Minibinder design against a DUF2931 family protein from Dyella

The target was a Dyella protein of the DUF2931 family, possibly a single domain of it.

Target sequence: MNFFSNRSIELKVPNRASANETSEVAFGGEEGSAKRRRRRQACPLVLFMVLGLAACGDSTTERISGPCPHWAIRVYSPDHMETWIEALYVRDDHDRWMQIPQGMAGQLPQTTGWSDLKGGGGGPRFLDAGAPMEIYVRWQSLVEPQTYNWRFTVPESMRELLVKREMGKVWYKPRPEMACRSDITVGVAPGGHAILWVAGKGLAPVEIMRGHATVEPLGPDQGLHEGRYVRISDEAKKYVEAHGIPYDSW

Starting 88-residue binder: MEFLAFEFDRRGSSFNILFQQKKFIEREFRYLRRLIRRFFRLLREGISPDSPEAEAVFYEIIEVILDLKEELESFKRNVERVFEYYFE

In silico complex, binder last:
Amino acid sequence: MNFFSNRSIELKVPNRASANETSEVAFGGEEGSAKRRRRRQACPLVLFMVLGLAACGDSTTERISGPCPHWAIRVYSPDHMETWIEALYVRDDHDRWMQIPQGMAGQLPQTTGWSDLKGGGGGPRFLDAGAPMEIYVRWQSLVEPQTYNWRFTVPESMRELLVKREMGKVWYKPRPEMACRSDITVGVAPGGHAILWVAGKGLAPVEIMRGHATVEPLGPDQGLHEGRYVRISDEAKKYVEAHGIPYDSW
Amino acid sequence: MEFLAFEFDRRGSSFNILFQQKKFIEREFRYLRRLIRRFFRLLREGISPDSPEAEAVFYEIIEVILDLKEELESFKRNVERVFEYYFE
Repeated sequence: MNFFSNRSIELKVPNRASANETSEVAFGGEEGSAKRRRRRQACPLVLFMVLGLAACGDSTTERISGPCPHWAIRVYSPDHMETWIEALYVRDDHDRWMQIPQGMAGQLPQTTGWSDLKGGGGGPRFLDAGAPMEIYVRWQSLVEPQTYNWRFTVPESMRELLVKREMGKVWYKPRPEMACRSDITVGVAPGGHAILWVAGKGLAPVEIMRGHATVEPLGPDQGLHEGRYVRISDEAKKYVEAHGIPYDSW
Repeated sequence: MEFLAFEFDRRGSSFNILFQQKKFIEREFRYLRRLIRRFFRLLREGISPDSPEAEAVFYEIIEVILDLKEELESFKRNVERVFEYYFE
């Protein structure tokens, strides 16, 4: 794709990049770049620091071309099964607990299933985190209602899959490329059912394990909100009144 | 449940979600800004926009924008529900 072949940058993927071929004066030639780089390396101390940066790369290089230890995590619930995720914590292989913000889960689409998983948007990425070892999630299932928690050890098979490269095709990119399943996806459903997948852009999700959560003894908001649940949307309430909760579908 | 699990939320969890989500969104915007700076630095240095490096940076910018869109939509939904929960 020629990003600059047509002078201006268009973020919609037109199957071309355009601007540089049509705007040769805007950025100069490759010869200019080479001369400026040599001029920038005049100081011996600066040269040493620049070489150190080149050996380590800048902060963007690791996410663009680094190995697959960059994971993200998000909690999902089935369509129409609105869920308030009160807490998500992950312990890494350096024994550090991280709190990851979540909040509302459960999309309200015209379809049924796990539509949030299909959307696969990125969450916060953890460039400096180690491999995930343990996860704790606590949620309000608003359709029941009931509050659950689930604490579990991450299987080694998931850690192995997180670093496995496979050929994938992302819709906005021009070519297939080696990619990773870097998205840890935790599904939580009515009845305390839980599912763990790993997913990645351009790659099919892989189910890792299933579990059953414990009823949270303190109730919603750890008892801090007088037993009140987050308000369910009118659309989710209407859906549940019409169709019930399909406990056997998860 | 062990006593340690309760320590994870030592300060009211619902407002902490908004604060933490704000921090992650800000971090991703800073990353986006660094990507944009790197892209234009490459162009200023005469690197072809068709080069593998420039192309990779460009598509990372697109990916981060798409991820930020999702995070901002999530943040908006969460803000609405937290205010309902605490003020309604």

The site was broad. It included a target helix carrying T60, R63 and I64, a nonpolar stretch around W84, P101 and M104, the basic residues R125 and K201 with Y172, and a loop from D221 to R231. The binder met it with an N-terminal loop and two helices. All structures and outcomes here were computed, not measured. Each round was compared with the parent sequence, the best design up to that point.

1. R34S and L43S shortened two residues in the binder's first helix. R34 had hydrogen-bonded to target S59, and L43 had rested against target F4. The pair was predicted to be tolerated, with no gain, and was not kept. S34 only grazed target T60, S43 had no stable partner, and the binder shifted. Neither original contact appeared essential.

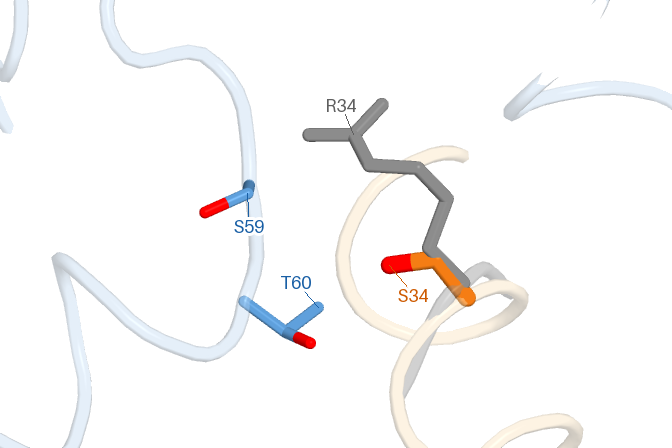
R34S with target S59 and T60, showing the old side chain in gray, the new one in orange and target residues in blue. The close-ups each come from a single predicted structure, whose polar contacts are dashed; only those that persist from model to model count as bonds in the text.

2. Q20L and Y85F each removed a polar group. Q20 had lain against target P101, while Y85 had hydrogen-bonded to target Q140, H225 and R228 and contacted D221, Y229 and V230. The pair was predicted to strengthen binding and became the parent sequence. L20 covered target Q99 as well as P101. F85 lost Q140 and D221 but stayed against target H225 and R228 to V230. Leucine may have suited the nonpolar proline ring, and phenylalanine may have avoided the cost of burying a hydroxyl, but neither was tested alone.

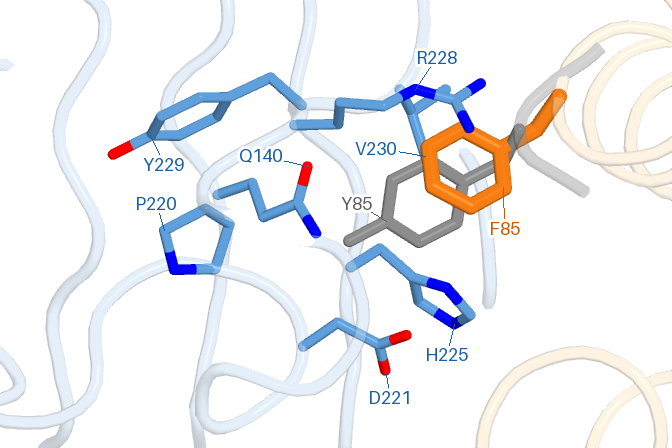
Y85F with target Q140, D221, H225, R228, Y229 and V230.

3. R38E, I47Y and Y59F came next. R38 had hydrogen-bonded to target T60, I47 had no regular partner, and Y59 had lain along target Y172, K173 and P174. The variant scored level with the parent sequence and was set aside. F59 kept the same neighbors, suggesting that the ring mattered more than its hydroxyl. E38 and Y47 did not engage the target.

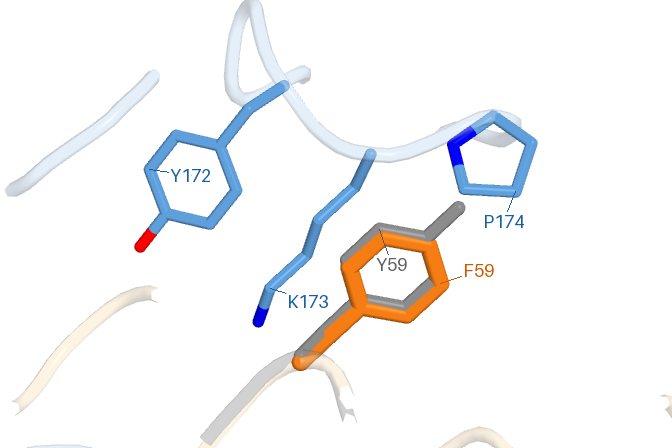
Y59F with target Y172, K173 and P174, the old binder overlaid on the new pose.

4. S13K, N16F and A56L introduced larger side chains. S13 and N16 had hydrogen-bonded to target D221 and Q99 respectively, and A56 had brushed target I64. The predicted effect was neutral, so the parent sequence stood. F16 leaned on Q99 and L56 on I64, but K13 sat near the positive target R138. Added packing may have been offset by repulsion and lost hydrogen bonds.

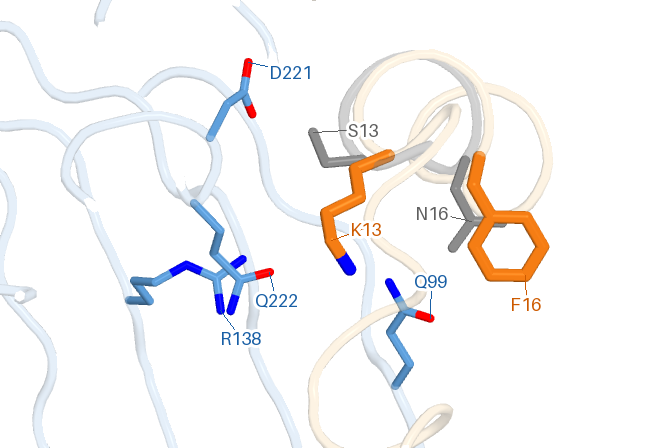
N16F and S13K with target Q99, R138, D221 and Q222.

5. E53D, D67R and L68A altered second-helix residues that had no persistent target contacts in the parent sequence. They were computed to be neither favorable nor unfavorable and were dropped. Only R67 reached the target, lying against R125. Arginines can stack despite their shared charge, which may explain why the pairing carried no evident penalty.

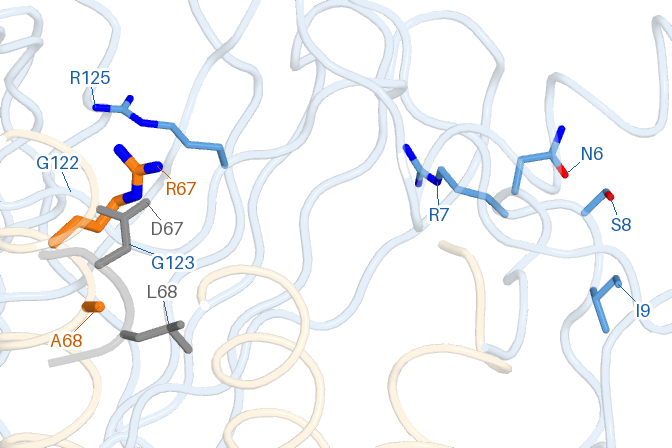
D67R and L68A with target G122, G123 and R125.

6. E28A and R77K changed residues that had formed salt bridges, E28 with target R63 and R77 with target E82. R77 had also contacted target M104 and the G106 backbone. The mutations were predicted to be tolerated but were not retained. A28 met target F126, as did binder R27, and K77 kept only M104. The salt bridges were perhaps dispensable, or the F126 contacts compensated.

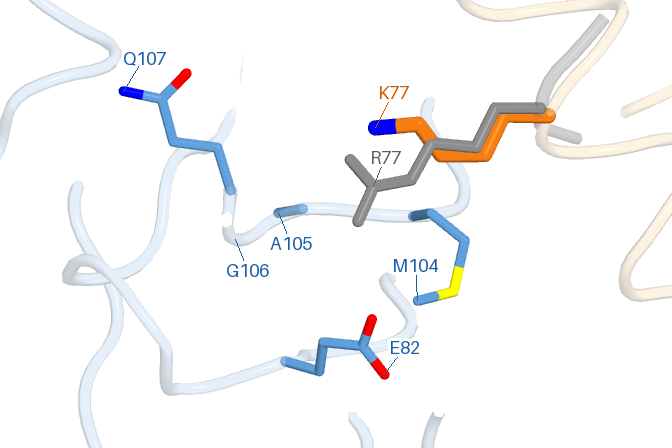
R77K with target E82, M104 and G106.

7. R27G removed a side chain and L66W enlarged one. R27 had touched target F3 and hydrogen-bonded to the R125 backbone, close to the like-charged R63. L66 had rested on target Y172. Predicted binding was essentially unchanged, as was the parent sequence. G27 just skimmed target F126, and W66 found no stable contact. Binder S14 gained contacts with target W84, E86 and D221, possibly balancing the losses.

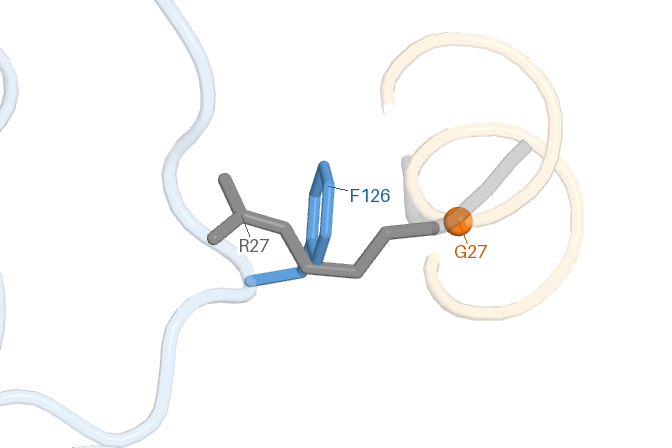
R27G with target F126, the old binder overlaid on the new pose.

8. Among D50S, E60L and K69F, only E60 had been in contact, with target I64. The set scored neither above nor below the parent sequence and was discarded. None of the new residues held a target contact, so a nonpolar side chain at binder position 60 did not by itself secure packing against I64.

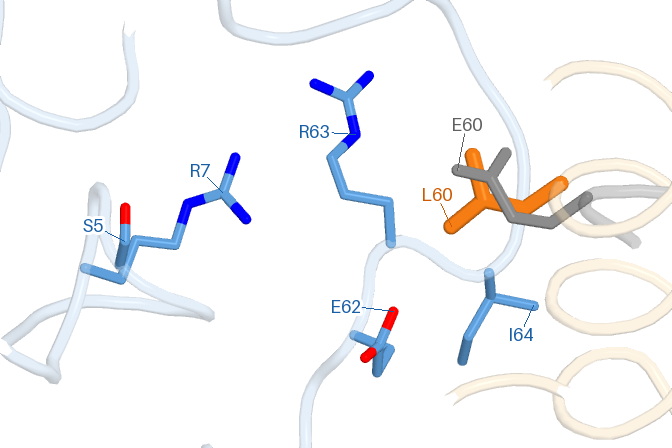
E60L with target E62, R63 and I64.

9. M1G and R34W changed the N-terminus and first helix. M1 had grazed target R151, and R34 had hydrogen-bonded to target S59 near the positive R63. The predicted effect was again neutral, and neither was kept. G1 made no contact, and W34 settled against target V13, while binder L35 and R38 lost target T60. With both serine and tryptophan accepted, position 34 appeared undemanding.

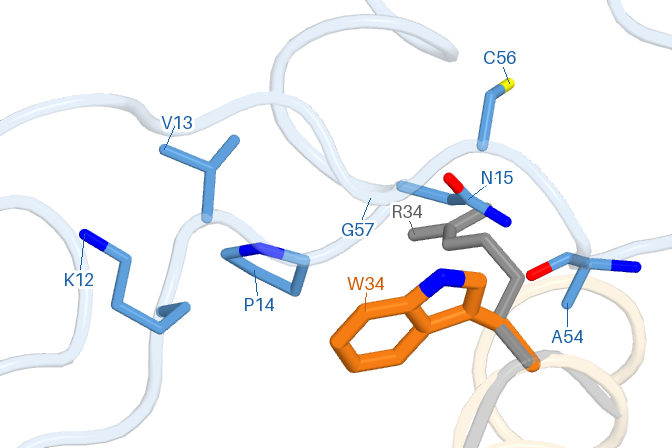
R34W with target K12, V13 and P14, the old binder overlaid on the new pose.

10. E71Q, S74E and R77H lay along the second helix. E71 had lightly touched target G122 and G123, and S74 target Q102. R77 had engaged target E82, M104 and G106. The combination was predicted to be tolerated, without advantage, and was left behind. Q71 hydrogen-bonded to the G122 backbone, and binder E74 formed a salt bridge with target R74, but H77 retained only M104. These gains and losses may have canceled.

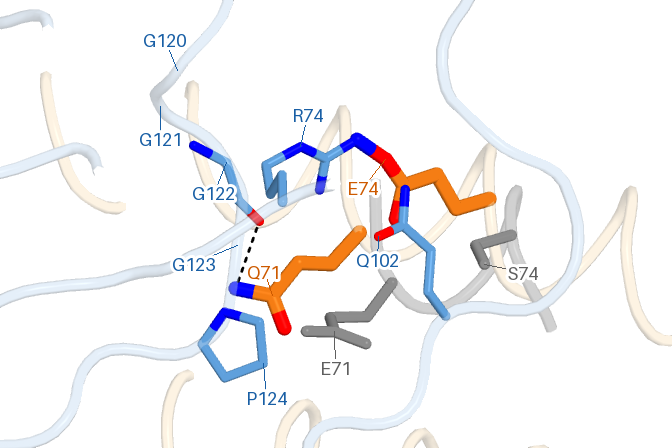
E71Q and S74E with target R74, Q102, G122 and G123.

11. R38K, I47F and E53A followed. R38 had hydrogen-bonded to target T60, whereas I47 and E53 had no lasting contacts. The result scored on a par with the parent sequence, which remained in place. None of the new side chains engaged the target. As in round 3, the R38 hydrogen bond seemed expendable.

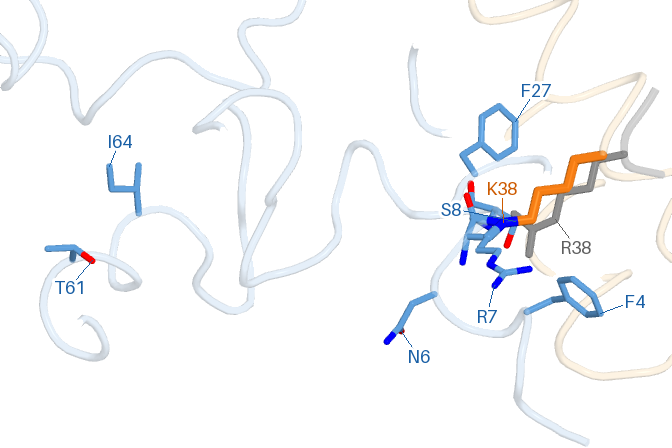
R38K with target T61 and I64.

12. R44T changed a residue without a target partner, and E71F one that had skimmed target G122 and G123. No change in binding was predicted, and the pair was not adopted. T44 stayed free, while F71 lay on target G123 and P124. A glycine-rich loop offers a flat surface for a ring, but this contact was perhaps too shallow to help.

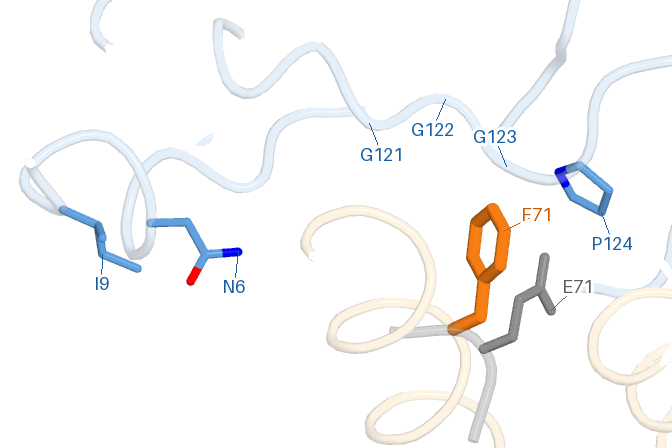
E71F with target G122, G123 and P124.

13. Q21F, R27I and G46H fell in the first helix and the loop after it. Q21 had contacted target P101, R27 target F3 and the R125 backbone, and G46 nothing consistently. The set was predicted to weaken binding and was rejected. F21 reached target P101 and Q102, while I27 and H46 had no stable partners. Binder E28 and Y31 lost their hold on the target helix, but neutral rounds had shown that too, and round 7 had tolerated losing R27. The contacts therefore did not identify a cause.

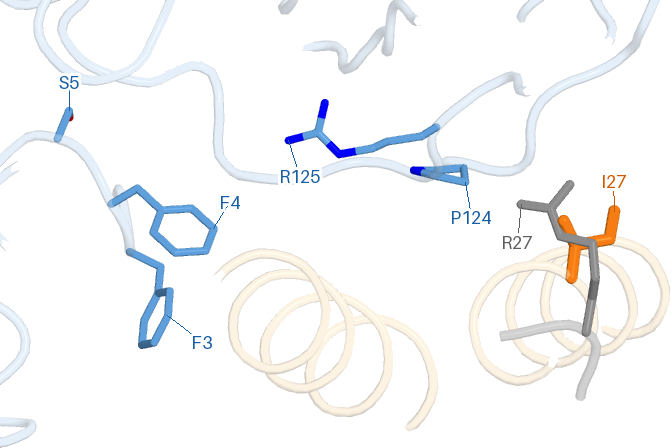
R27I with target F3, P124 and R125.

14. L66R and D67Y changed adjacent residues. L66 had lain against target Y172, and D67 had no consistent partner. They were computed to have no clear effect and were not carried forward. R66 still contacted Y172, plausibly through its aliphatic stem, and Y67 covered target G123 and P124. As in round 12, a ring on this loop brought no evident gain.

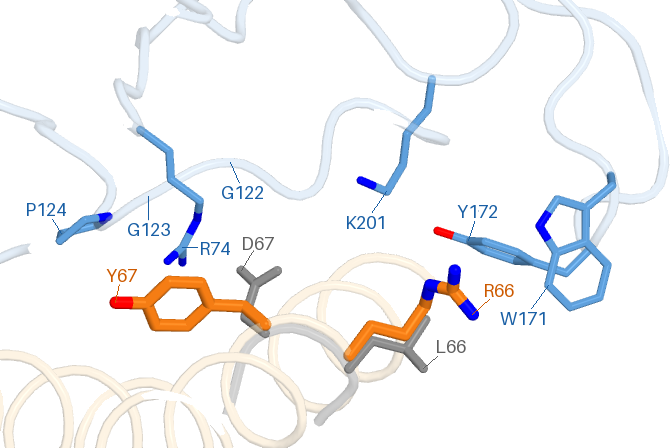
D67Y and L66R with target G123, P124 and Y172.

15. F3Y, L4Y and K69E changed the N-terminal loop and second helix. Binder F3 had brushed target W97, while L4 and K69 had no regular contacts. The predicted effect was positive, and this became the parent sequence. None of the new residues held a target contact. Instead the binder shifted, with S13 hydrogen-bonding to target H225 and S14 engaging target W84 and E86, while binder N16, R34 and Y86 lost hydrogen bonds. An indirect effect on loop shape or charge was possible, but similar S14 contacts had brought no net gain in round 7, so the reason remained unclear.

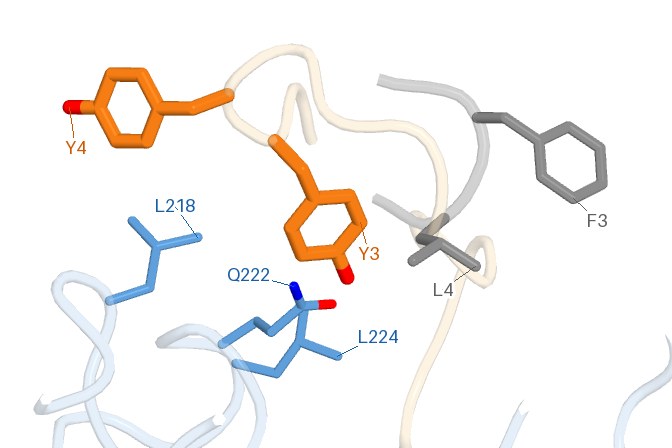
F3Y and L4Y with target L218, Q222 and L224, the old binder overlaid on the new pose.

16. I62V and E70D each removed a carbon. I62 had rested against target Y172, and E70 had grazed target R74, G120 and G121. The pair was predicted to be tolerated but no better, and was not kept. V62 still reached Y172 and D70 just touched G121, suggesting that the extra length had contributed little.

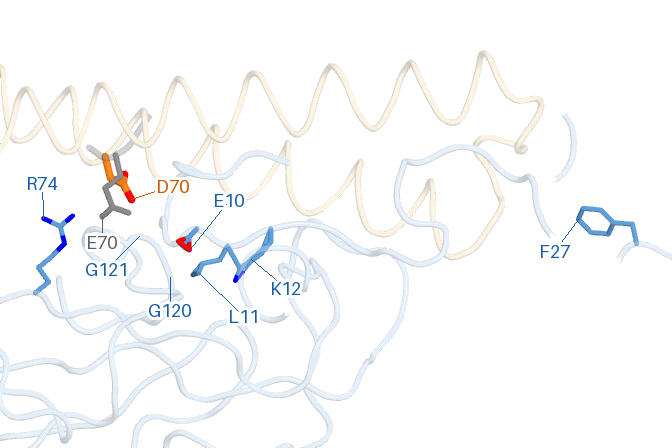
E70D with target R74, G120 and G121.

The best design came from round 15 and carried F3Y, L4Y, Q20L, K69E and Y85F. It scored above the starting binder, with a confidently predicted interface.

Final sequence: MEYYAFEFDRRGSSFNILFLQKKFIEREFRYLRRLIRRFFRLLREGISPDSPEAEAVFYEIIEVILDLEEELESFKRNVERVFEFYFE

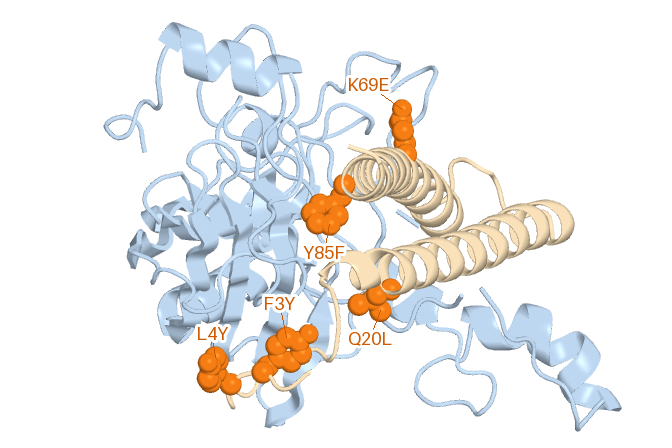
The final complex, with the target in pale blue, the binder in pale orange and side chains that differ from the start as orange spheres.

The predictions favored nonpolar cover for target P101 and W84, supplied by binder F15, I17, L20, F24 and V82, and an aromatic ring at position 85 against the target H225 to Y229 loop. Binder F8 lay against target Y89, W97 and Y136, and a ring at position 59 and a medium nonpolar residue at 62 suited target Y172. Around these, the final model placed small hydroxyl side chains at 13 and 14 near target D221, and N78 against the Q102 and M104 backbone. Acidic binder E60, E63, D67 and E71 faced target R125, K201 and R74, while binder R77 and R81 faced target E82.

Many of these positions were never mutated, so their roles were inferred from structure, and the binder's placement moved in every round. Several salt bridges and contacts with the target T60 helix could be lost at no net predicted cost, and extra rings on the G123 loop offered no advantage. The combination to avoid was Q21F, R27I and G46H, although the predictions did not single out one member.